Scientist: How does a nanobody grip a largely helical surface where acidic side chains lie among leucines and arginines? Burying a charge costs water contacts, and the binder has to repay that cost. The target is a phosphoribosylglycinamide formyltransferase from Actinomycetes, possibly just one domain of it.

Target sequence: MTGTPPRDRVVKIVGDLPEATASGDQHLTLAVRKKTFGYFLDDHHGDGIVGVALKAAAGEQDALVRSDPSRYYVPSYLGSKGWVGVRLDVDGVDWGEVRELITEAYRLQAPRTLLRQLSEHS

Starting nanobody: QVQLVETGGGLVQPGGSLKLSCAASGSTFGIYRMGWYRQAPGKQRELVATMRRKRVLYSEDSVKGRFTISRDNAKNTVYLQMNSLKPEDTAVYYCNARSLDGEYQEYWGQGTQVTVSS

Colleague: The structures and binding effects here, however believable, are all computed and not measured. Numbering runs sequentially along each chain, with no antibody scheme. Every mutation is in the nanobody, and each variant is compared with the parent sequence, the best design up to that point.

Scientist: What does Tyr32Trp+Arg33Leu do in CDR1?

Colleague: Computed binding goes down sharply, and no reliable pose emerges. In the parent, Tyr32 rests against the target's Glu60 and Glu104, while Arg33 forms a salt bridge with Glu60. Leucine cannot pair with that acid and tryptophan may be too bulky, so either could be responsible.

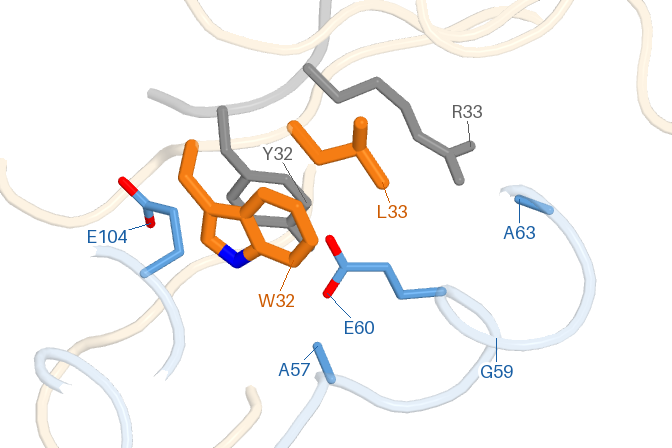
Tyr32Trp+Arg33Leu near target Glu60 and Glu104, with old side chains gray, new ones orange and target residues blue. In every panel, a dashed line is a polar contact in that particular model; only those that persist from model to model count as bonds in the text.

Scientist: And Gly30Asp+Asp101Leu?

Colleague: The modelled interaction gets much weaker, with no dependable placement. Gly30 in CDR1 only grazes the target's Arg107, and Asp101 in CDR3 its Arg112 and Leu115. Such faint contacts don't explain the loss.

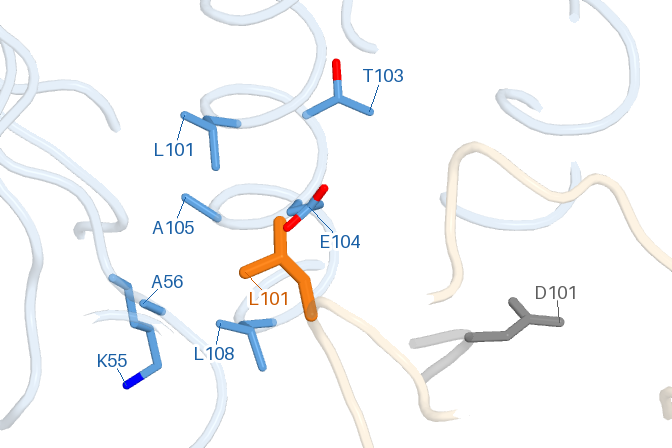
Asp101Leu, laid onto the parent's pose, with target Leu101, Glu104 and Leu108.

Scientist: What about Phe29Tyr+Arg33Pro?

Colleague: Computed binding falls steeply, leaving the pose uncertain. Phe29 in CDR1 lies against the target's Arg107, Leu118, Ser119 and Ser122, and tyrosine preserves its ring. Proline seems the likelier culprit, since it removes the bridge to target Glu60 and constrains the backbone.

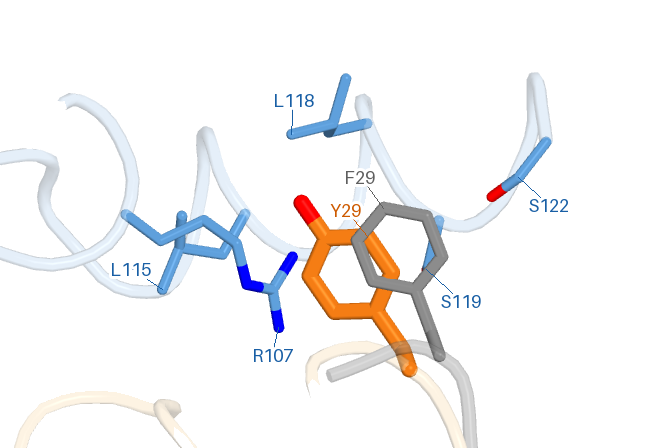
Phe29Tyr, laid onto the parent's pose, with target Arg107, Leu118, Ser119 and Ser122.

Scientist: How does Tyr32Phe+Arg98Ala fare?

Colleague: The modelled interaction gets weaker. Phe32 still meets the target's Glu60 and Glu104, but Ala98 in CDR3 loses the arginine's light touch on target Ala58 and Glu60. Removing a positive charge near that acid may be the cost.

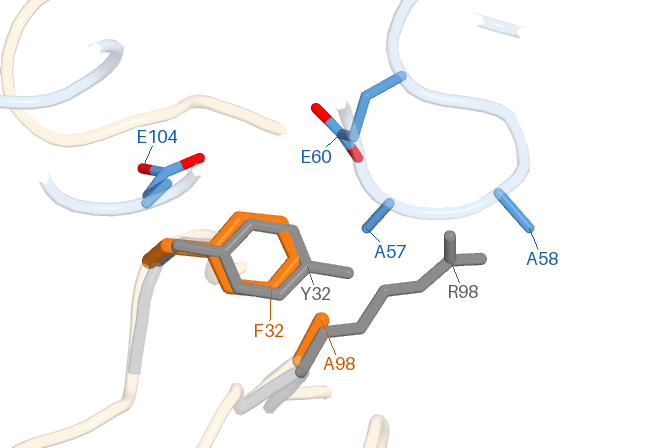
Tyr32Phe+Arg98Ala with target Ala58, Glu60 and Glu104.

Scientist: What happens with Arg53Asn+Arg55Lys in CDR2?

Colleague: There is a large drop in computed binding, and no trustworthy pose. Arg53 leans on the target's Glu100. Arg55 bridges to its Asp68 and Glu97 and hydrogen bonds to its Tyr72, despite the like charge of target Arg71 nearby. Asparagine gives up charge and lysine offers fewer hydrogen bond donors, and both could matter on this acidic patch.

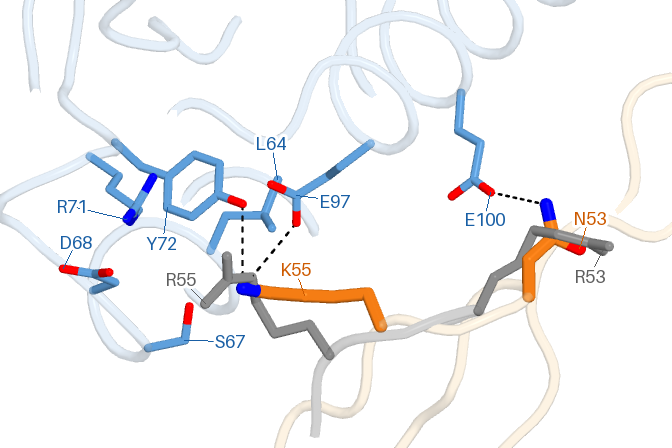
Arg53Asn+Arg55Lys with target Asp68, Tyr72, Glu97 and Glu100.

Scientist: And Phe29Tyr+Arg53Lys+Arg55His+Val56Asn?

Colleague: Computed binding goes down. Tyr29 retains the ring's contacts and adds a backbone hydrogen bond with the target's Arg107. Lys53 stays on target Glu100, and Asn56, like valine, skims target Ser67. His55 hydrogen bonds to that serine but loses the arginine's salt bridges, a plausible source of the decline.

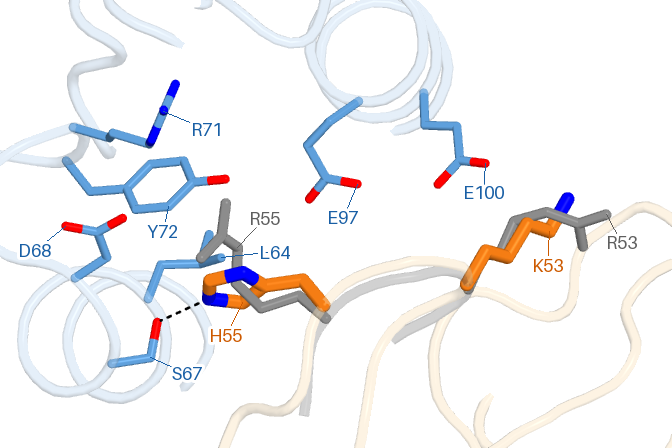
Arg53Lys+Arg55His with target Ser67, Asp68, Glu97 and Glu100.

Scientist: What comes of Gly30His+Tyr32Met+Leu57Ala+Leu100Gly?

Colleague: The modelled interaction gets far weaker, and the nanobody has no clear placement. Leu57 in CDR2 covers the target's Ala63 and Leu64, and Leu100 in CDR3 sits against its Glu104, Arg107 and Leu108. Trimming both probably strips away nonpolar packing, though the lost ring at 32 and added bulk at 30 may contribute.

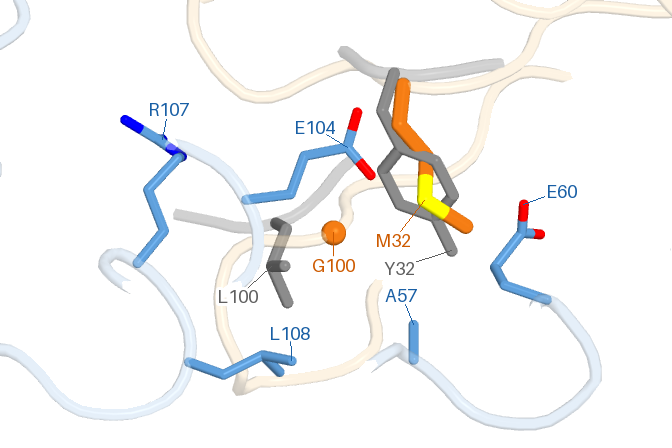
Tyr32Met+Leu100Gly, laid onto the parent's pose, with target Glu60, Glu104, Arg107 and Leu108.

Scientist: How about Arg55Thr+Leu57Val+Leu100Val+Glu103Leu?

Colleague: Computed binding goes down heavily, with no credible pose. Threonine cannot replace the bridges from Arg55 to the target's Asp68 and Glu97. The valines shorten side chains used in packing, while Glu103 in CDR3 only brushes target Arg112. No single mutation can be blamed.

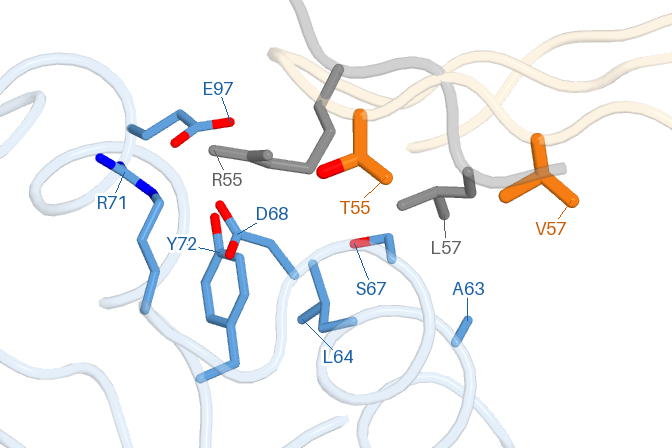
Arg55Thr+Leu57Val, laid onto the parent's pose, with target Ala63, Leu64, Asp68 and Glu97.

Scientist: What does Phe29Asp+Tyr32Phe+Lys54Ser+Val56Pro give?

Colleague: Computed binding goes up, and this variant becomes the parent sequence. Asp29 gives up the ring's packing and hardly reaches the target, Phe32 keeps tyrosine's partners, and Pro56 makes no lasting contact. In CDR2, Ser54 trades lysine's bridge to target Asp94 for a hydrogen bond to target Glu100.

Nearby, Arg52 gains the target's Glu97 and Leu101, while Arg55 leaves target Asp68, Tyr72 and the repelling Arg71 and bonds to Ser67. CDR2 may be seated better, but the credit belongs to the whole set.

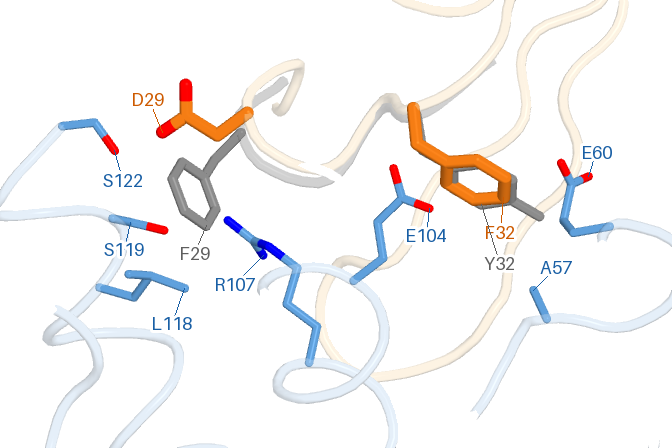
Phe29Asp+Tyr32Phe with target Glu60, Glu104, Arg107 and Ser119.

Scientist: And Asp29Gly+Gly102Pro?

Colleague: Computed binding stays about level, so the parent is kept. Gly29 makes a backbone hydrogen bond with the target's Arg107, and Pro102 in CDR3 remains marginal, near target Arg112. Ser54 gains packing on target Glu97 while Arg52 loses its bridge there, so gains and losses may cancel.

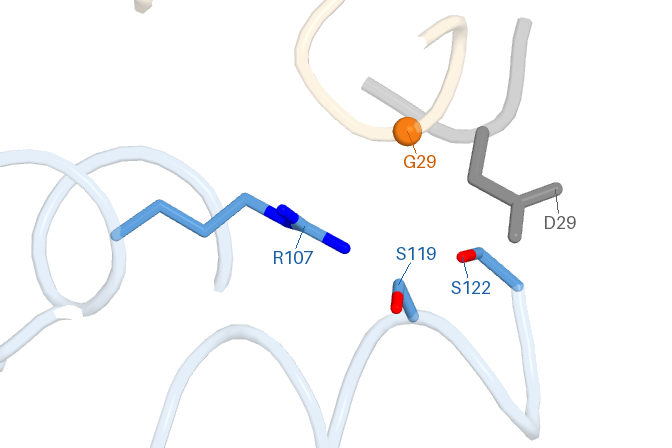
Asp29Gly with target Arg107, Ser119 and Ser122.

Scientist: What about Asp29Tyr+Gly30Ala+Arg33Leu+Leu57Tyr?

Colleague: The modelled interaction gets much weaker, without a convincing pose. Positions 29 and 30 have little contact to lose, and Leu57, now against the target's Ser67, becomes bulkier. Losing the bridge from Arg33 to target Glu60 is a recurring suspect, although it never happens alone.

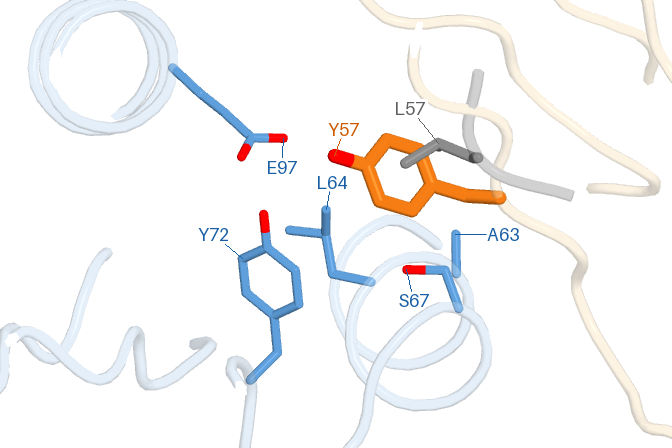
Leu57Tyr with target Ala63, Leu64 and Ser67.

Scientist: How does Ser54Lys+Tyr58Ile turn out?

Colleague: Down goes computed binding. Lys54 loses serine's hydrogen bond to the target's Glu100 and does not recover the bridge to its Asp94. Also in CDR2, Tyr58 spans target Ala63 and Arg66, whereas isoleucine reaches only Ala63. A flat ring may suit the long arginine side chain better.

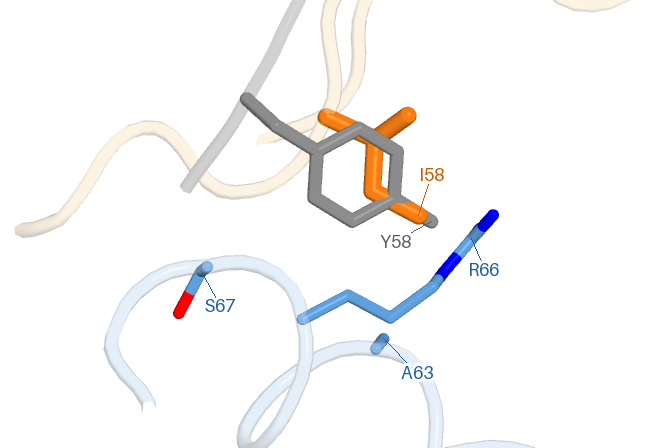
Tyr58Ile with target Ala63, Arg66 and Ser67.

Scientist: And Arg55Lys+Arg98His?

Colleague: This pair makes the modelled interaction weaker. Lys55 keeps the bridge to the target's Glu97, but its hydrogen bond moves from target Ser67 to Tyr72, and Arg52 loses its own bridge to Glu97. Arg98 bridges to target Glu60 in this parent, which the shorter, mostly neutral histidine fails to do. Either change could account for it.

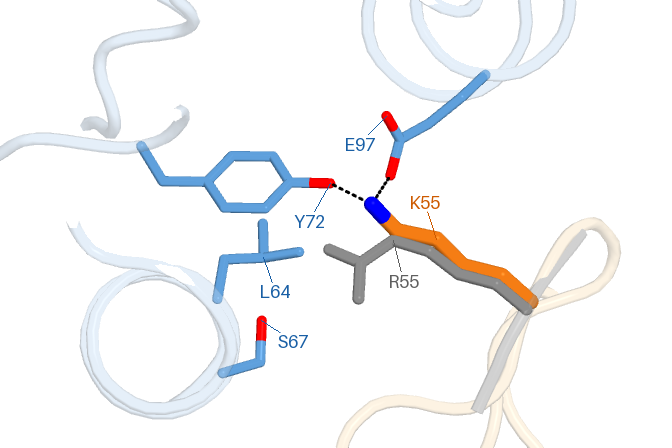
Arg55Lys with target Ser67, Tyr72 and Glu97.

Scientist: What is the effect of Gly30Ile+Leu100Val?

Colleague: The modelled interaction gets stronger, and both mutations join the parent sequence. Ile30 merely grazes the target's Arg107, as glycine does. Val100 keeps leucine's packing on target Glu104, Arg107 and Leu108, though the backbone hydrogen bond goes. Meanwhile, the nanobody's Asp29 and Asp101 both form salt bridges with Arg107, and Phe32 reaches target Ala57.

The loops may be settling around that arginine. Leu100Val also appears in an earlier, much weaker variant, so its effect depends on context or is outweighed there.

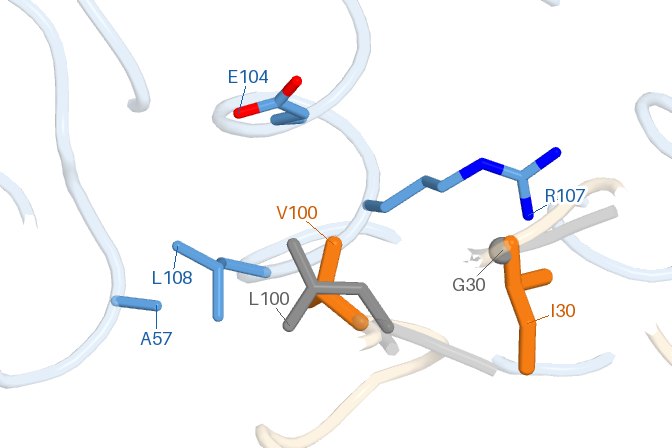
Gly30Ile+Leu100Val with target Ala57, Glu104, Arg107 and Leu108.

Scientist: What does Tyr58Phe+Asp101Asn do?

Colleague: Computed binding goes up, making this the new parent sequence. Phe58 still covers the target's Ala63 and Arg66, so the hydroxyl looks dispensable. Asn101 exchanges the salt bridge with target Arg107 for a hydrogen bond and packs against target Leu115. A neutral amide may be easier to bury beside leucine while Asp29 still balances the arginine's charge, but the two mutations aren't separated.

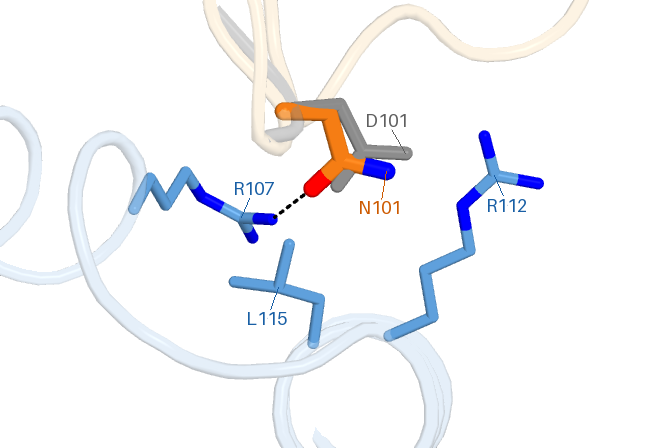
Asp101Asn with target Arg107, Arg112 and Leu115.

Scientist: And Phe32Ile+Leu57Tyr?

Colleague: The modelled interaction gets weaker. Ile32 holds the target's Glu60 and Glu104 but loses its Ala57, and Tyr57 sits on target Ser67 just as leucine does. Arg55 loses its bond to that serine, and Phe58 and Val100 shed some packing. The altered shapes may disturb their neighbours' fit.

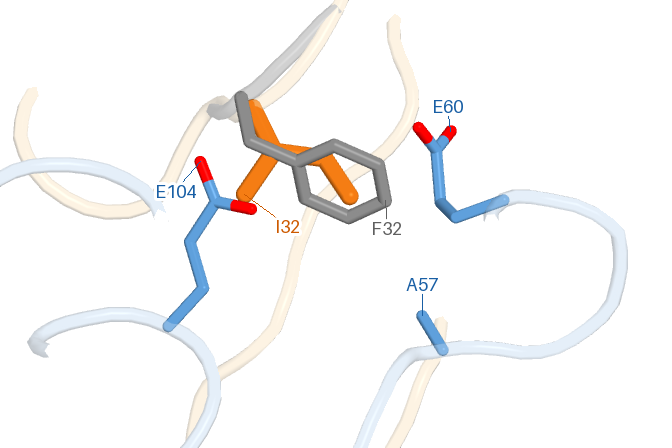
Phe32Ile with target Ala57, Glu60 and Glu104.

Scientist: How about Arg53Asn+Asn101Met?

Colleague: Computed binding goes down. Asn53 scarcely reaches the target's Glu100, where arginine packs. Met101 keeps contact with target Leu115 but loses the hydrogen bond to Arg107, and Asp29 loses its bridge there too. Nonpolar packing alone seems a poor substitute at 101, though the lost charge at 53 may matter as well.

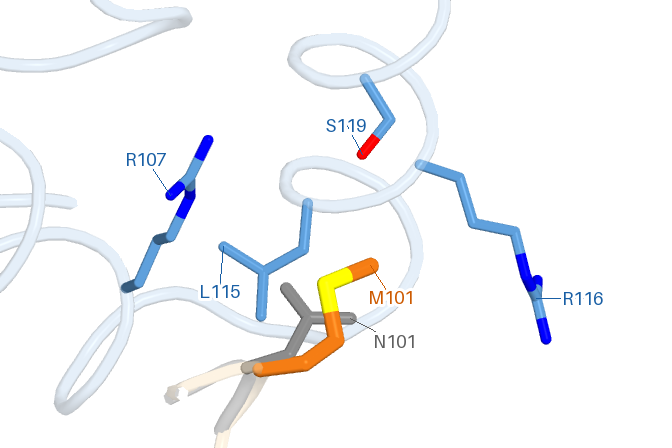
Asn101Met with target Arg107 and Leu115.

Scientist: What happens with Arg52Tyr+Leu57Gln?

Colleague: The modelled interaction gets far weaker, and no reliable pose remains. In the parent, Arg52 bridges to the target's Glu60, Glu97, Glu100 and Glu104 and rests on its Leu101. Tyrosine cannot offset that concentrated negative charge, which is the likeliest explanation, although glutamine also replaces the leucine on target Ser67.

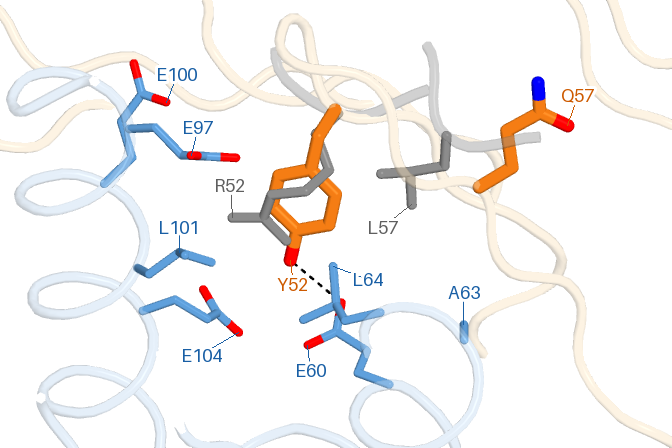
Arg52Tyr+Leu57Gln with target Glu60, Glu97, Glu100, Leu101 and Glu104.

Scientist: Which design comes out best overall?

Colleague: It is the one carrying Phe29Asp+Gly30Ile+Tyr32Phe+Lys54Ser+Val56Pro+Tyr58Phe+Leu100Val+Asp101Asn. Its computed binding is far above the start's, and its interface is predicted with confidence.

Final nanobody: QVQLVETGGGLVQPGGSLKLSCAASGSTDIIFRMGWYRQAPGKQRELVATMRRSRPLFSEDSVKGRFTISRDNAKNTVYLQMNSLKPEDTAVYYCNARSVNGEYQEYWGQGTQVTVSS

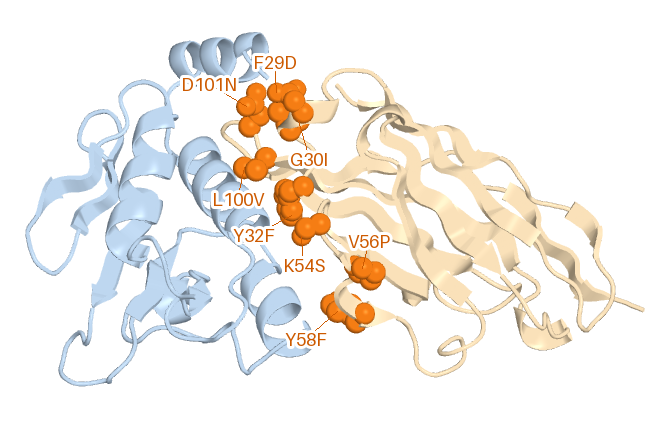
The whole final complex, with the target pale blue, the nanobody pale orange and side chains that differ from the start as orange spheres.

Scientist: So what does this target want from a binder?

Colleague: The predictions favor arginines facing its glutamates: Arg52 in the middle of the cluster, Arg33 at the target's Glu60, Arg53 at its Glu100 and Arg55 at its Glu97, with Arg98 retained near Glu60. Around the target's Arg107 they favor acidic or polar partners, Asp29 and Asn101, although position 29 also tolerates glycine in one variant.

For packing, they favor phenylalanine at 32 against target Ala57, Glu60 and Glu104, and at 58 against target Ala63 and Arg66. Medium-sized aliphatic side chains suit 57 and 100, with leucine on target Ser67 and valine by target Leu108.

Because the mutations come in groups, each preference is an inference. Still, the predictions argue against replacing those arginines, even with lysine at 55, removing the rings at 32 and 58, cutting 57 and 100 down to alanine or glycine, or making 101 purely nonpolar.